The binder covers a strand edge and the neighbouring loops of an AMP-binding enzyme C-terminal domain-containing protein, a surface where exposed backbone and hydrophobic side chains lie among charged residues. The structures and outcomes described here all come from a structure prediction model's picture of the interface, and none is a laboratory measurement.

Target sequence: MMAEDGRVSILGRMRDVIVRGHEHVYPQEIEHFLYTHPAVQEVQAISRNNCTQVVGVPDERQSEEVCAWIKLKPGFSLSQEDIKNFCKRRLSHYKIPRYVLFVSEFPKTVSGKVQKHVMKEESRKILHL

Starting design, an 82-residue minibinder: DPVDTLLVRADARDEADERRVARRVVALFREFIAEEEAEAAEEEEEGAAGRRYRLVALFNNGDEFIITYVGGRLTARFRRRQ

Structure prediction before any mutation:
Amino acid sequence: MMAEDGRVSILGRMRDVIVRGHEHVYPQEIEHFLYTHPAVQEVQAISRNNCTQVVGVPDERQSEEVCAWIKLKPGFSLSQEDIKNFCKRRLSHYKIPRYVLFVSEFPKTVSGKVQKHVMKEESRKILHL
Amino acid sequence: DPVDTLLVRADARDEADERRVARRVVALFREFIAEEEAEAAEEEEEGAAGRRYRLVALFNNGDEFIITYVGGRLTARFRRRQ
């Protein structure tokens, strides 16, 4: 995606919007924010889709909850709490991922497009939802 | 094949600025389409030229700017908040 000029920001595809209670969470907004973490971002920001991805997962109380998949730079190790602390006071509480999964790769098509439906299915299994 | 809508947030100071920002949204949308069509060509999908693309820009004043692109034709309109 092209660089933003501060007047226009991409929220993502409509089908990927997470409805948490009465709030709309836009995955790409969270993905871009998480990508700014020093353990995640690279000098060449071309590979954003290869480092952070956000999906909705089922939740009994909120209908959906926010789940982040994060690929860390080689040699870095973080906890889920480290990610949540990075988000505190920078994101509204409902946008902070309830679940964080650290991964080595993302499910992709042959062209390299991330398959969020596969991520949602895998997240359900891993998180027992 | 359902319409794949791209959502964006847009900020404008007034109605004249809104039109200027909307032109930037159109440019962003064309780049998105070019990327999608390049990806489809890489996967050897020939149907990309006939695909329908849609964008909705949510302006800070509640206006929506809606763009559709199909068969090389781009149409755009504002949906004003009452």
């Amino acid at each position: 995606m092209m660089a933003e000029d501060g007047r226009v920001s991409i929220l993502g595809r409509m089908r990927d919007v997470i409805v948490r209670g009465h709030e709309h969470v836009y995955p790409q907004e969270i993905e871009h924010f998480l990508y700014t973490h020093p353990a995640v971002q690279e000098v060449q920001a071309i590979s954003r889709n290869n480092c952070t991805q956000v999906v909705g997962v089922p939740d009994e109380r909120q209908s959906e909850e926010v789940c982040a998949w994060i690929k860390l730079k080689p040699g870095f190790s973080l906890s889920q709490e480290d990610i949540k602390n990075f988000c505190k006071r920078r994101l509204s509480h409902y946008k902070i991922p309830r679940y964080v999964l650290f991964v080595s790769e993302f499910p992709k098509t042959v062209s390299g497009k991330v398959q969020k439906h596969v991520m949602k299915e895998e997240s359900r299994k891993i998180l027992h939802l | 094949d359902p319409v794949d809508t791209l959502l964006v947030r847009a900020d404008a100071r007034d109605e004249a600025d809104e039109r200027r920002v909307a032109r930037r949204v159109v440019a962003l949308f064309r780049e998105f389409i070019a990327e999608e069509e390049a990806e489809a060509a890489e996967e050897e999908e020939e149907g990309a030229a006939g695909r329908r693309y849609r964008l909705v820009a949510l302006f800070n004043n509640g206006d929506e700017f809606i763009i559709t692109y199909v068969g090389g034709r781009l149409t755009a309109r504002f949906r004003r908040r009452q």

The binder's first strand pairs with the target backbone from Arg7 to Met14, and its first helix lies alongside, reaching the target loop around Ser111. Residues belong to the binder unless marked as the target's. Each trial is compared with the working design, the best so far, and its replacements are carried forward only if they improve on it.

Trial 1 changes Thr5 to Ala, Asp17 to Phe and Glu31 to Ser. Predicted binding is sharply reduced. Ala5 keeps the backbone hydrogen bond and contact with target Met14, and position 31 has no steady contact either way. Phe17 rests against target Arg7 but cannot form the aspartate's salt bridge, and residue 11 loses a hydrogen bond to that arginine, so the trouble may lie there.

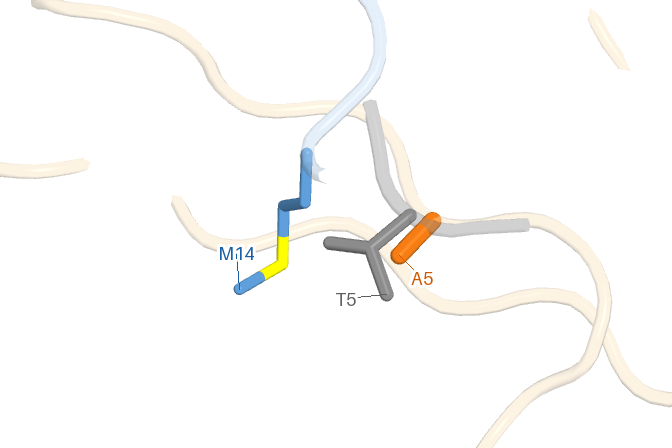
Thr5 to Ala beside target Met14, with the old side chain in gray, the new one in orange and target residues in blue. Only one of the repeated predictions is pictured each time, with dashes for its possible hydrogen bonds; the text follows the consensus of the predictions, so the two can differ.

Trial 2 combines Leu7 to Ser, Arg13 to Lys and Glu31 to His, and is predicted to be strongly deleterious. The binder can no longer be placed with confidence. Leu7 normally sits against target Leu11, Met14 and Tyr26, a hydrophobic patch that a small polar serine would cover poorly, though the other replacements may contribute.

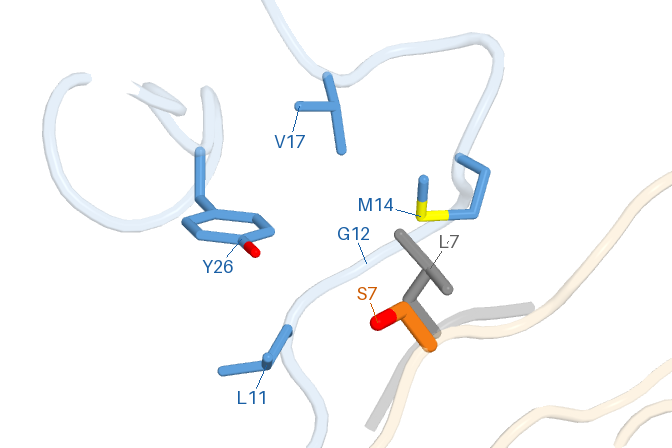
Leu7 to Ser, with target Leu11, Met14 and Tyr26.

In trial 3, Asp4 to Asn and Asp11 to Ser leave predicted binding essentially unchanged. Asn4 gives up the salt bridges to target Arg13 and Arg15, which therefore seem dispensable here. Ser11 keeps both hydrogen bonds to target Arg7.

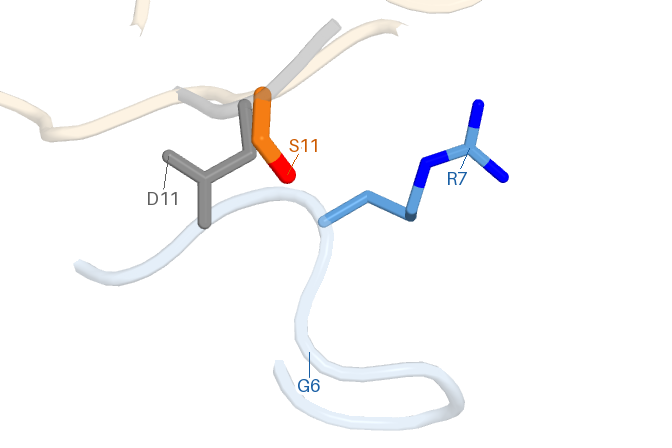
Asp11 to Ser, with target Gly6 and Arg7.

Trial 4 tries Arg24 to Ile, Glu39 to Ile and Glu43 to Ala, a set predicted to be neutral. Ile24 trades a salt bridge with target Asp5 for contact with target Glu4 and Val8. Further along the helix, Ile39 only grazes target Ser111, and Ala43 loses the hydrogen bonds to target Thr109 and Ser111. These polar contacts appear optional, unless the new packing offsets their loss.

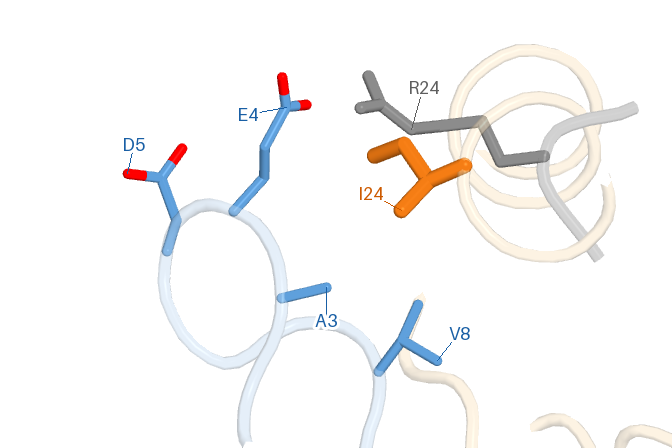
Arg24 to Ile, with target Glu4, Asp5 and Val8.

Trial 5 pairs Thr5 to Gln with Leu7 to Ala. The modelled interface deteriorates severely, and no reliable binding position emerges. Both replacements affect the pairing strand beside target Met14, and alanine probably leaves much of the hydrophobic patch uncovered.

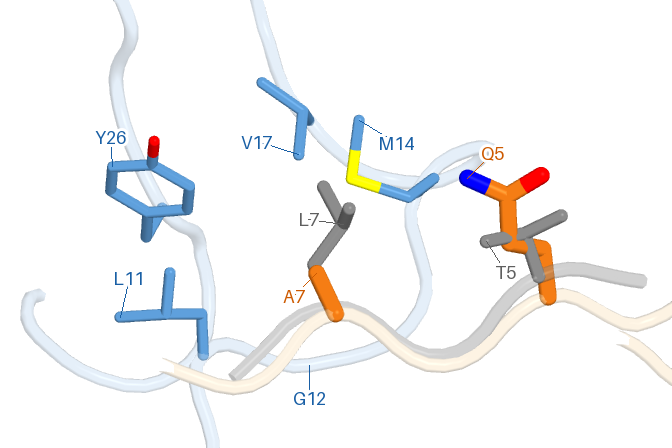
Leu7 to Ala and Thr5 to Gln, with target Leu11, Met14 and Tyr26.

With Leu7 to Met and Glu43 to Arg, trial 6 is expected to be a weaker binder. Met7 preserves the leucine's contacts, whereas Arg43 loses hold of target Thr109, Val110 and Ser111. Since Ala43 was tolerated without the hydrogen bonds, the added bulk or positive charge is a more plausible cause than their loss.

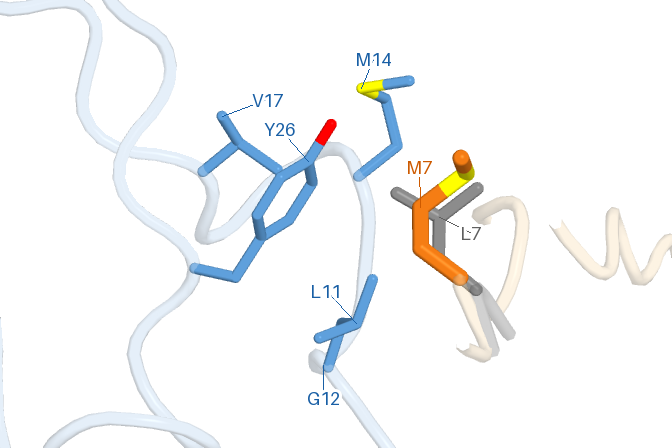
Leu7 to Met, with target Leu11, Met14 and Tyr26.

Trial 7 brings together Asp4 to Glu, Leu7 to Met and Arg24 to Tyr. Predicted binding is about the same. Glu4 retains both salt bridges, and Tyr24 exchanges its salt bridge for contact with the target's first three residues and Val8. Met7 again covers the hydrophobic patch, which adds to the suspicion of Arg43 in the previous trial.

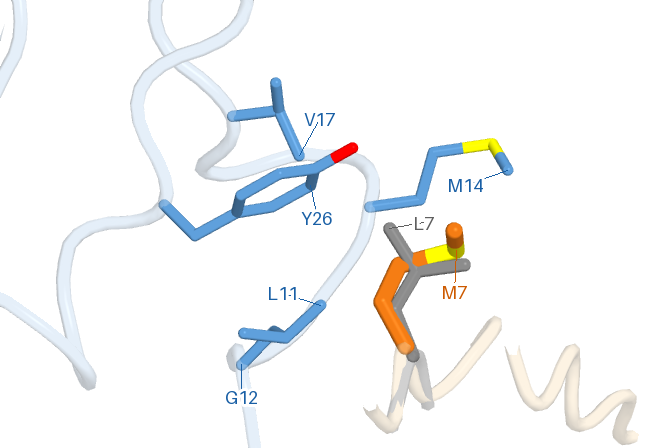
Leu7 to Met, with target Leu11, Gly12, Met14 and Tyr26.

In trial 8, Thr5 to Glu and Ala10 to Trp are predicted to be highly deleterious. Glu5 still engages target Met14, and the large Trp10 only brushes target Arg7 and Val8. Arg9 loses its salt bridge to target Glu29, and Asp4 its packing against target Arg13. Losing threonine, a good strand former, or adding a bulky ring may disturb the strand.

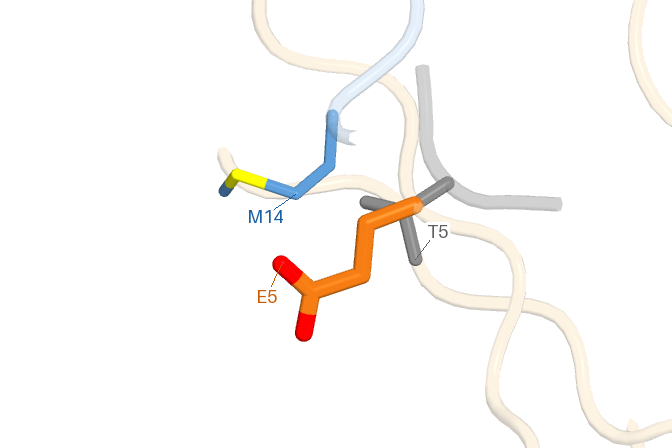
Thr5 to Glu beside target Met14.

Trial 9 changes Thr5 to Glu, Leu7 to Asn and Asp17 to Glu. Predicted binding is greatly reduced, and the binder's placement becomes uncertain. Asparagine is close to leucine in size but polar, so it should suit the hydrophobic patch badly. Glu5, also present in the previous trial, may share the blame.

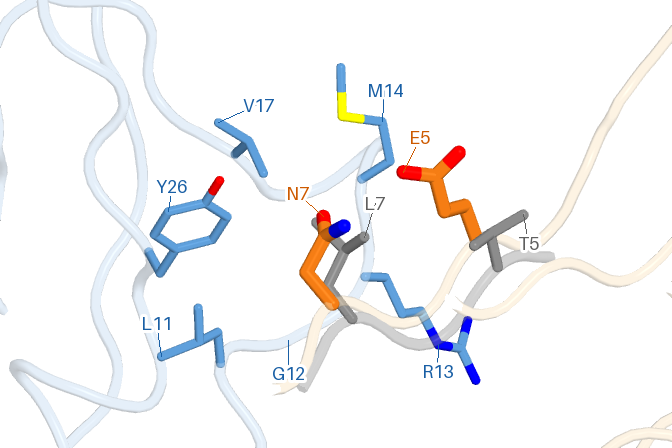
Leu7 to Asn and Thr5 to Glu, with target Leu11, Met14 and Tyr26.

Trial 10 makes the replacements Asp4 to Glu, Leu7 to Gly and Arg9 to Lys, and the modelled interface deteriorates. Glu4 keeps its salt bridges. Gly7 still hydrogen bonds to the backbone of target Leu11 and Gly12 but has no side chain to cover the patch, while Lys9 misses target Glu29. The contacts do not explain why this costs less than the trials with Ala, Ser or Asn at position 7.

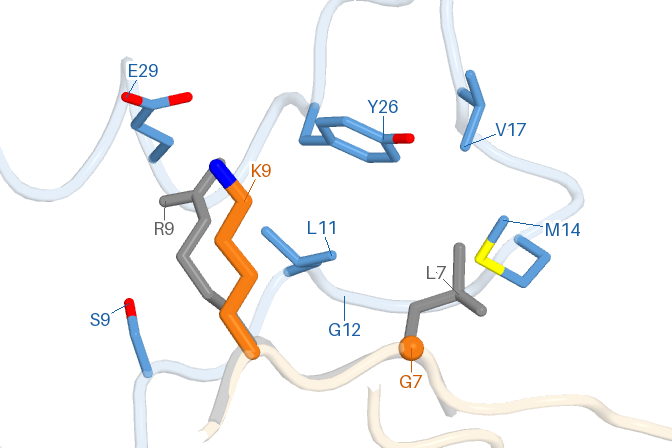
Leu7 to Gly and Arg9 to Lys, with target Leu11, Met14, Tyr26 and Glu29.

Trial 11 pairs Asp4 to Glu with Glu35 to Met, and is predicted to be beneficial. The longer Glu4 reaches the same target Arg13 and Arg15, while Met35 has no steady contact in place of a faint one with target Met1. No new interaction accounts for the gain. Both replacements enter the working design.

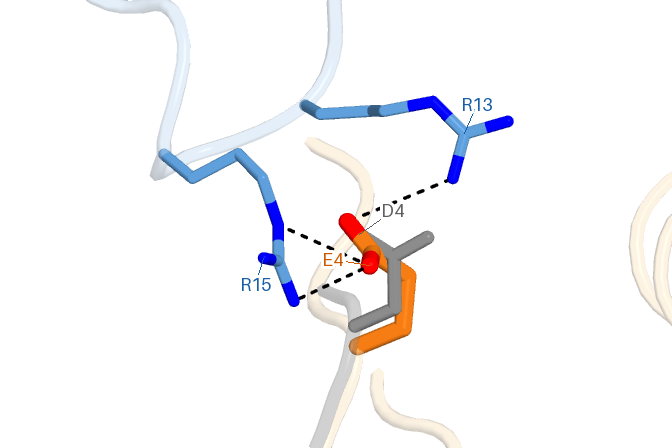
Asp4 to Glu, with target Arg13 and Arg15.

With Arg9 to Gly, Asp17 to Trp and Val25 to Ile, trial 12 is expected to be a much weaker binder. Gly9 keeps its backbone bond to target Ser9 but loses target Leu11 and Glu29. Trp17 lies against target Asp5 and Gly6 instead of pairing with target Arg7, and Ile25 still meets target Val8. Two lost salt bridges and a more flexible strand could explain the drop.

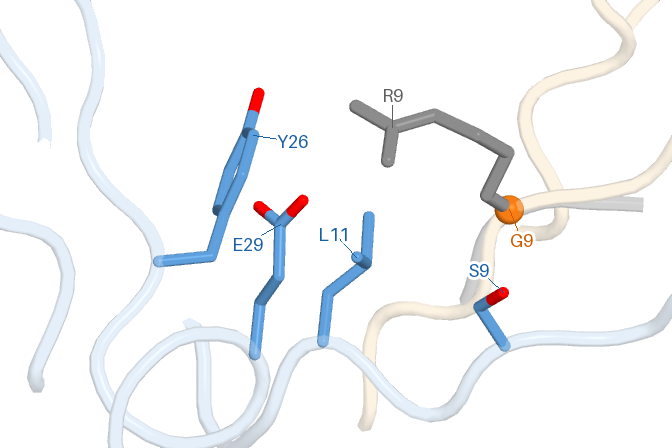
Arg9 to Gly, with target Ser9, Leu11 and Glu29.

Trial 13 tries Asp11 to Pro, Glu42 to Ala and Arg81 to His, with predicted binding unchanged. Proline has no amide hydrogen to donate, and the hydrogen bonds to target Arg7 give way to simple packing, apparently at little cost. Ala42 has less contact with target Ser111, and position 81 stays clear of the target.

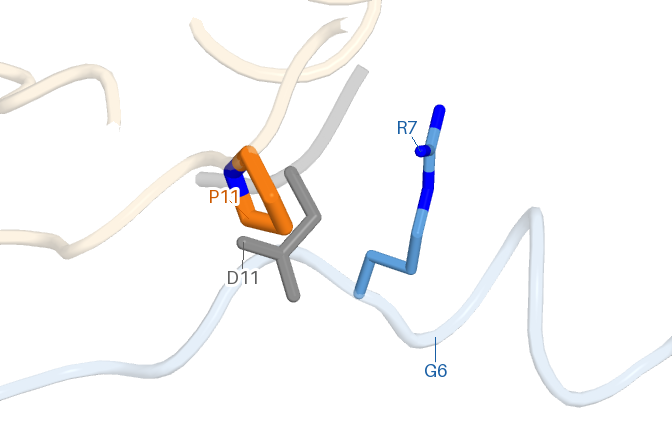
Asp11 to Pro, with target Gly6 and Arg7.

In trial 14, the replacements are Glu39 to Asp, Glu42 to Ala and Leu58 to Phe. The modelled interface improves. Asp39 keeps a salt bridge to target Arg48 and contact with target Ser111, while Ala42 only skims that loop. On the second strand, Phe58 settles against target Leu11, which the leucine hardly reached. That extra hydrophobic cover is a plausible source of the gain, though it is not tested alone. All three join the working design.

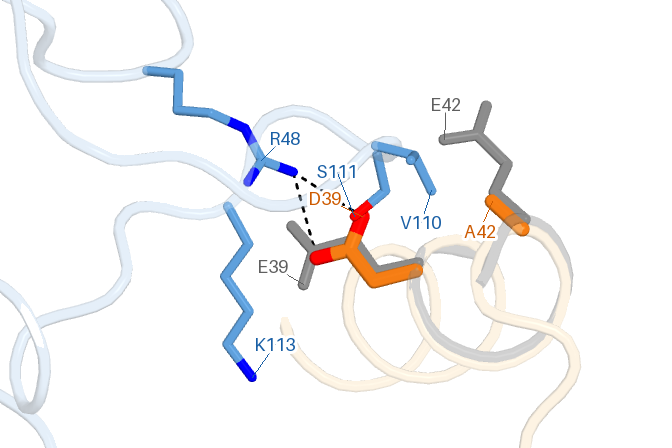
Glu39 to Asp and Glu42 to Ala, with target Arg48, Ser111 and Lys113.

Trial 15 combines Leu7 to Val, Arg24 to Glu and Leu28 to Met. Predicted binding is heavily reduced. The shorter Val7 misses target Tyr26, and Phe58 loses target Leu11. Glu24 forfeits the salt bridge to target Asp5 and may be repelled by it, unlike the uncharged residues tolerated earlier. Met28 keeps target Ile10 and adds target Val8.

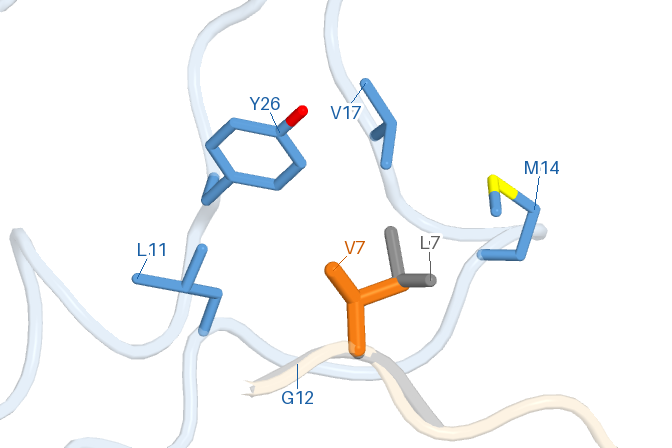
Leu7 to Val, with target Leu11, Met14 and Tyr26.

Trial 16 changes Val8 to Leu, Val21 to Glu and Leu28 to Ser, and the modelled interface deteriorates badly. Leu8 still contacts target Val8 and Ile10, but Ser28 loses target Ile10 and Val25 loses target Val8. Glu21 gains a salt bridge to target Arg7 while sitting near the like charge of target Asp5, and Arg9 parts from target Glu29. The new polar contacts seemingly cannot make up for thinner hydrophobic packing.

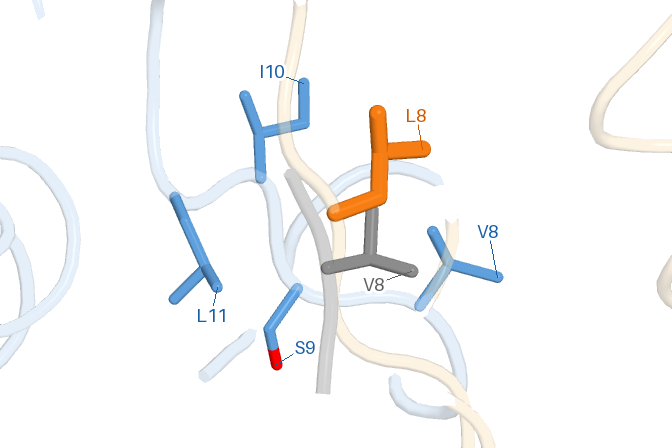
Val8 to Leu, with target Val8 and Ile10.

Trial 17 introduces Asp11 to Tyr, Met35 to Gln and Gly47 to Asn, and predicted binding is improved. Tyr11 keeps both hydrogen bonds to target Arg7 and also lies against it, a pairing that suits an aromatic ring. Gln35 only grazes target Arg48 and Asn47 makes no steady contact, so the tyrosine is the likeliest contributor. The working design takes all three.

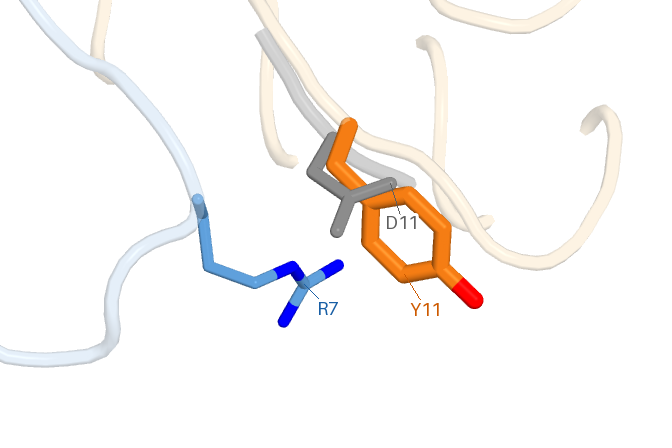
Asp11 to Tyr beside target Arg7.

Trial 18 pairs Glu4 to Met with Phe58 to Ala, and is predicted to be deleterious. Met4 cannot form salt bridges with target Arg13 and Arg15, and Ala58 no longer reaches target Leu11. Val3 also loses a hydrogen bond to target Arg15, and Val8 loses target Val8 and Ile10. Since an uncharged residue 4 was tolerated earlier, the missing ring may matter more.

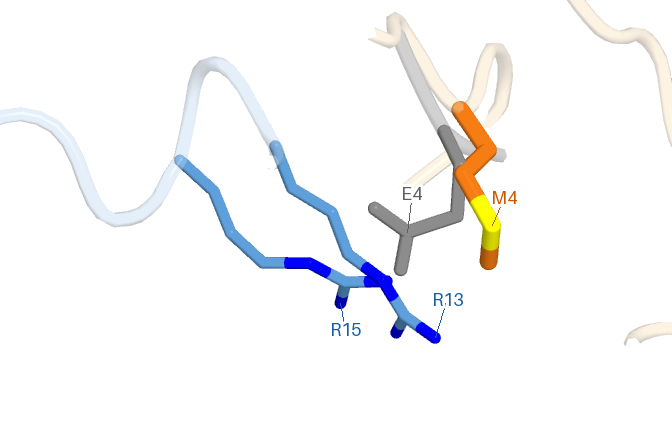
Glu4 to Met, with target Arg13 and Arg15.

The best design overall is the one from trial 17, carrying Glu4, Tyr11, Gln35, Asp39, Ala42, Asn47 and Phe58. Its interface is modelled with confidence, and it is expected to be a much stronger binder than the starting design.

Final design: DPVETLLVRAYARDEADERRVARRVVALFREFIAQEEADAAAEEEENAAGRRYRLVAFFNNGDEFIITYVGGRLTARFRRRQ

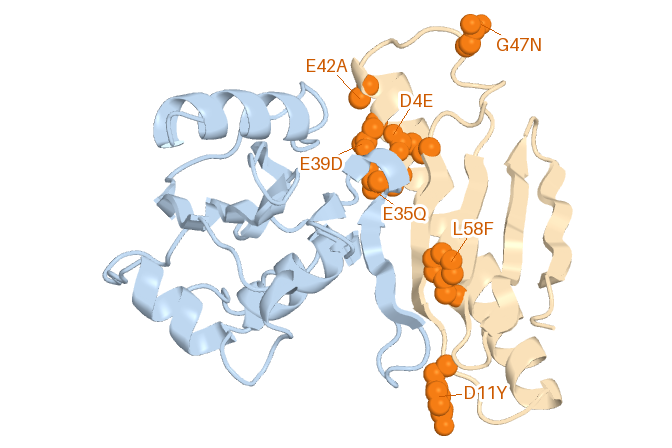
The final complex, with the target in pale blue, the binder in pale orange and side chains that differ from the start as orange spheres.

The predictions favor a binder that pairs its strand with the target backbone through positions 5, 7, 9 and 11 and covers the hydrophobic surface on either side. Position 7 wants leucine, or possibly methionine, against target Leu11, Met14 and Tyr26, with Phe58 adding cover on target Leu11. Val8, Val25 and Leu28 supply hydrophobic contact with target Val8 and Ile10, and threonine is the safest choice at position 5.

Around that core, the predictions favor Arg9 for target Glu29, Tyr11 and Asp17 for target Arg7, and acids at positions 4 and 39 for the nearby target arginines, although those two acids appear replaceable. They argue against small or polar residues at position 7, glycine at 9, aromatics at 17, an acid at 24, serine at 28 and arginine at 43. Because every trial changes several residues at once, each of these preferences remains an inference.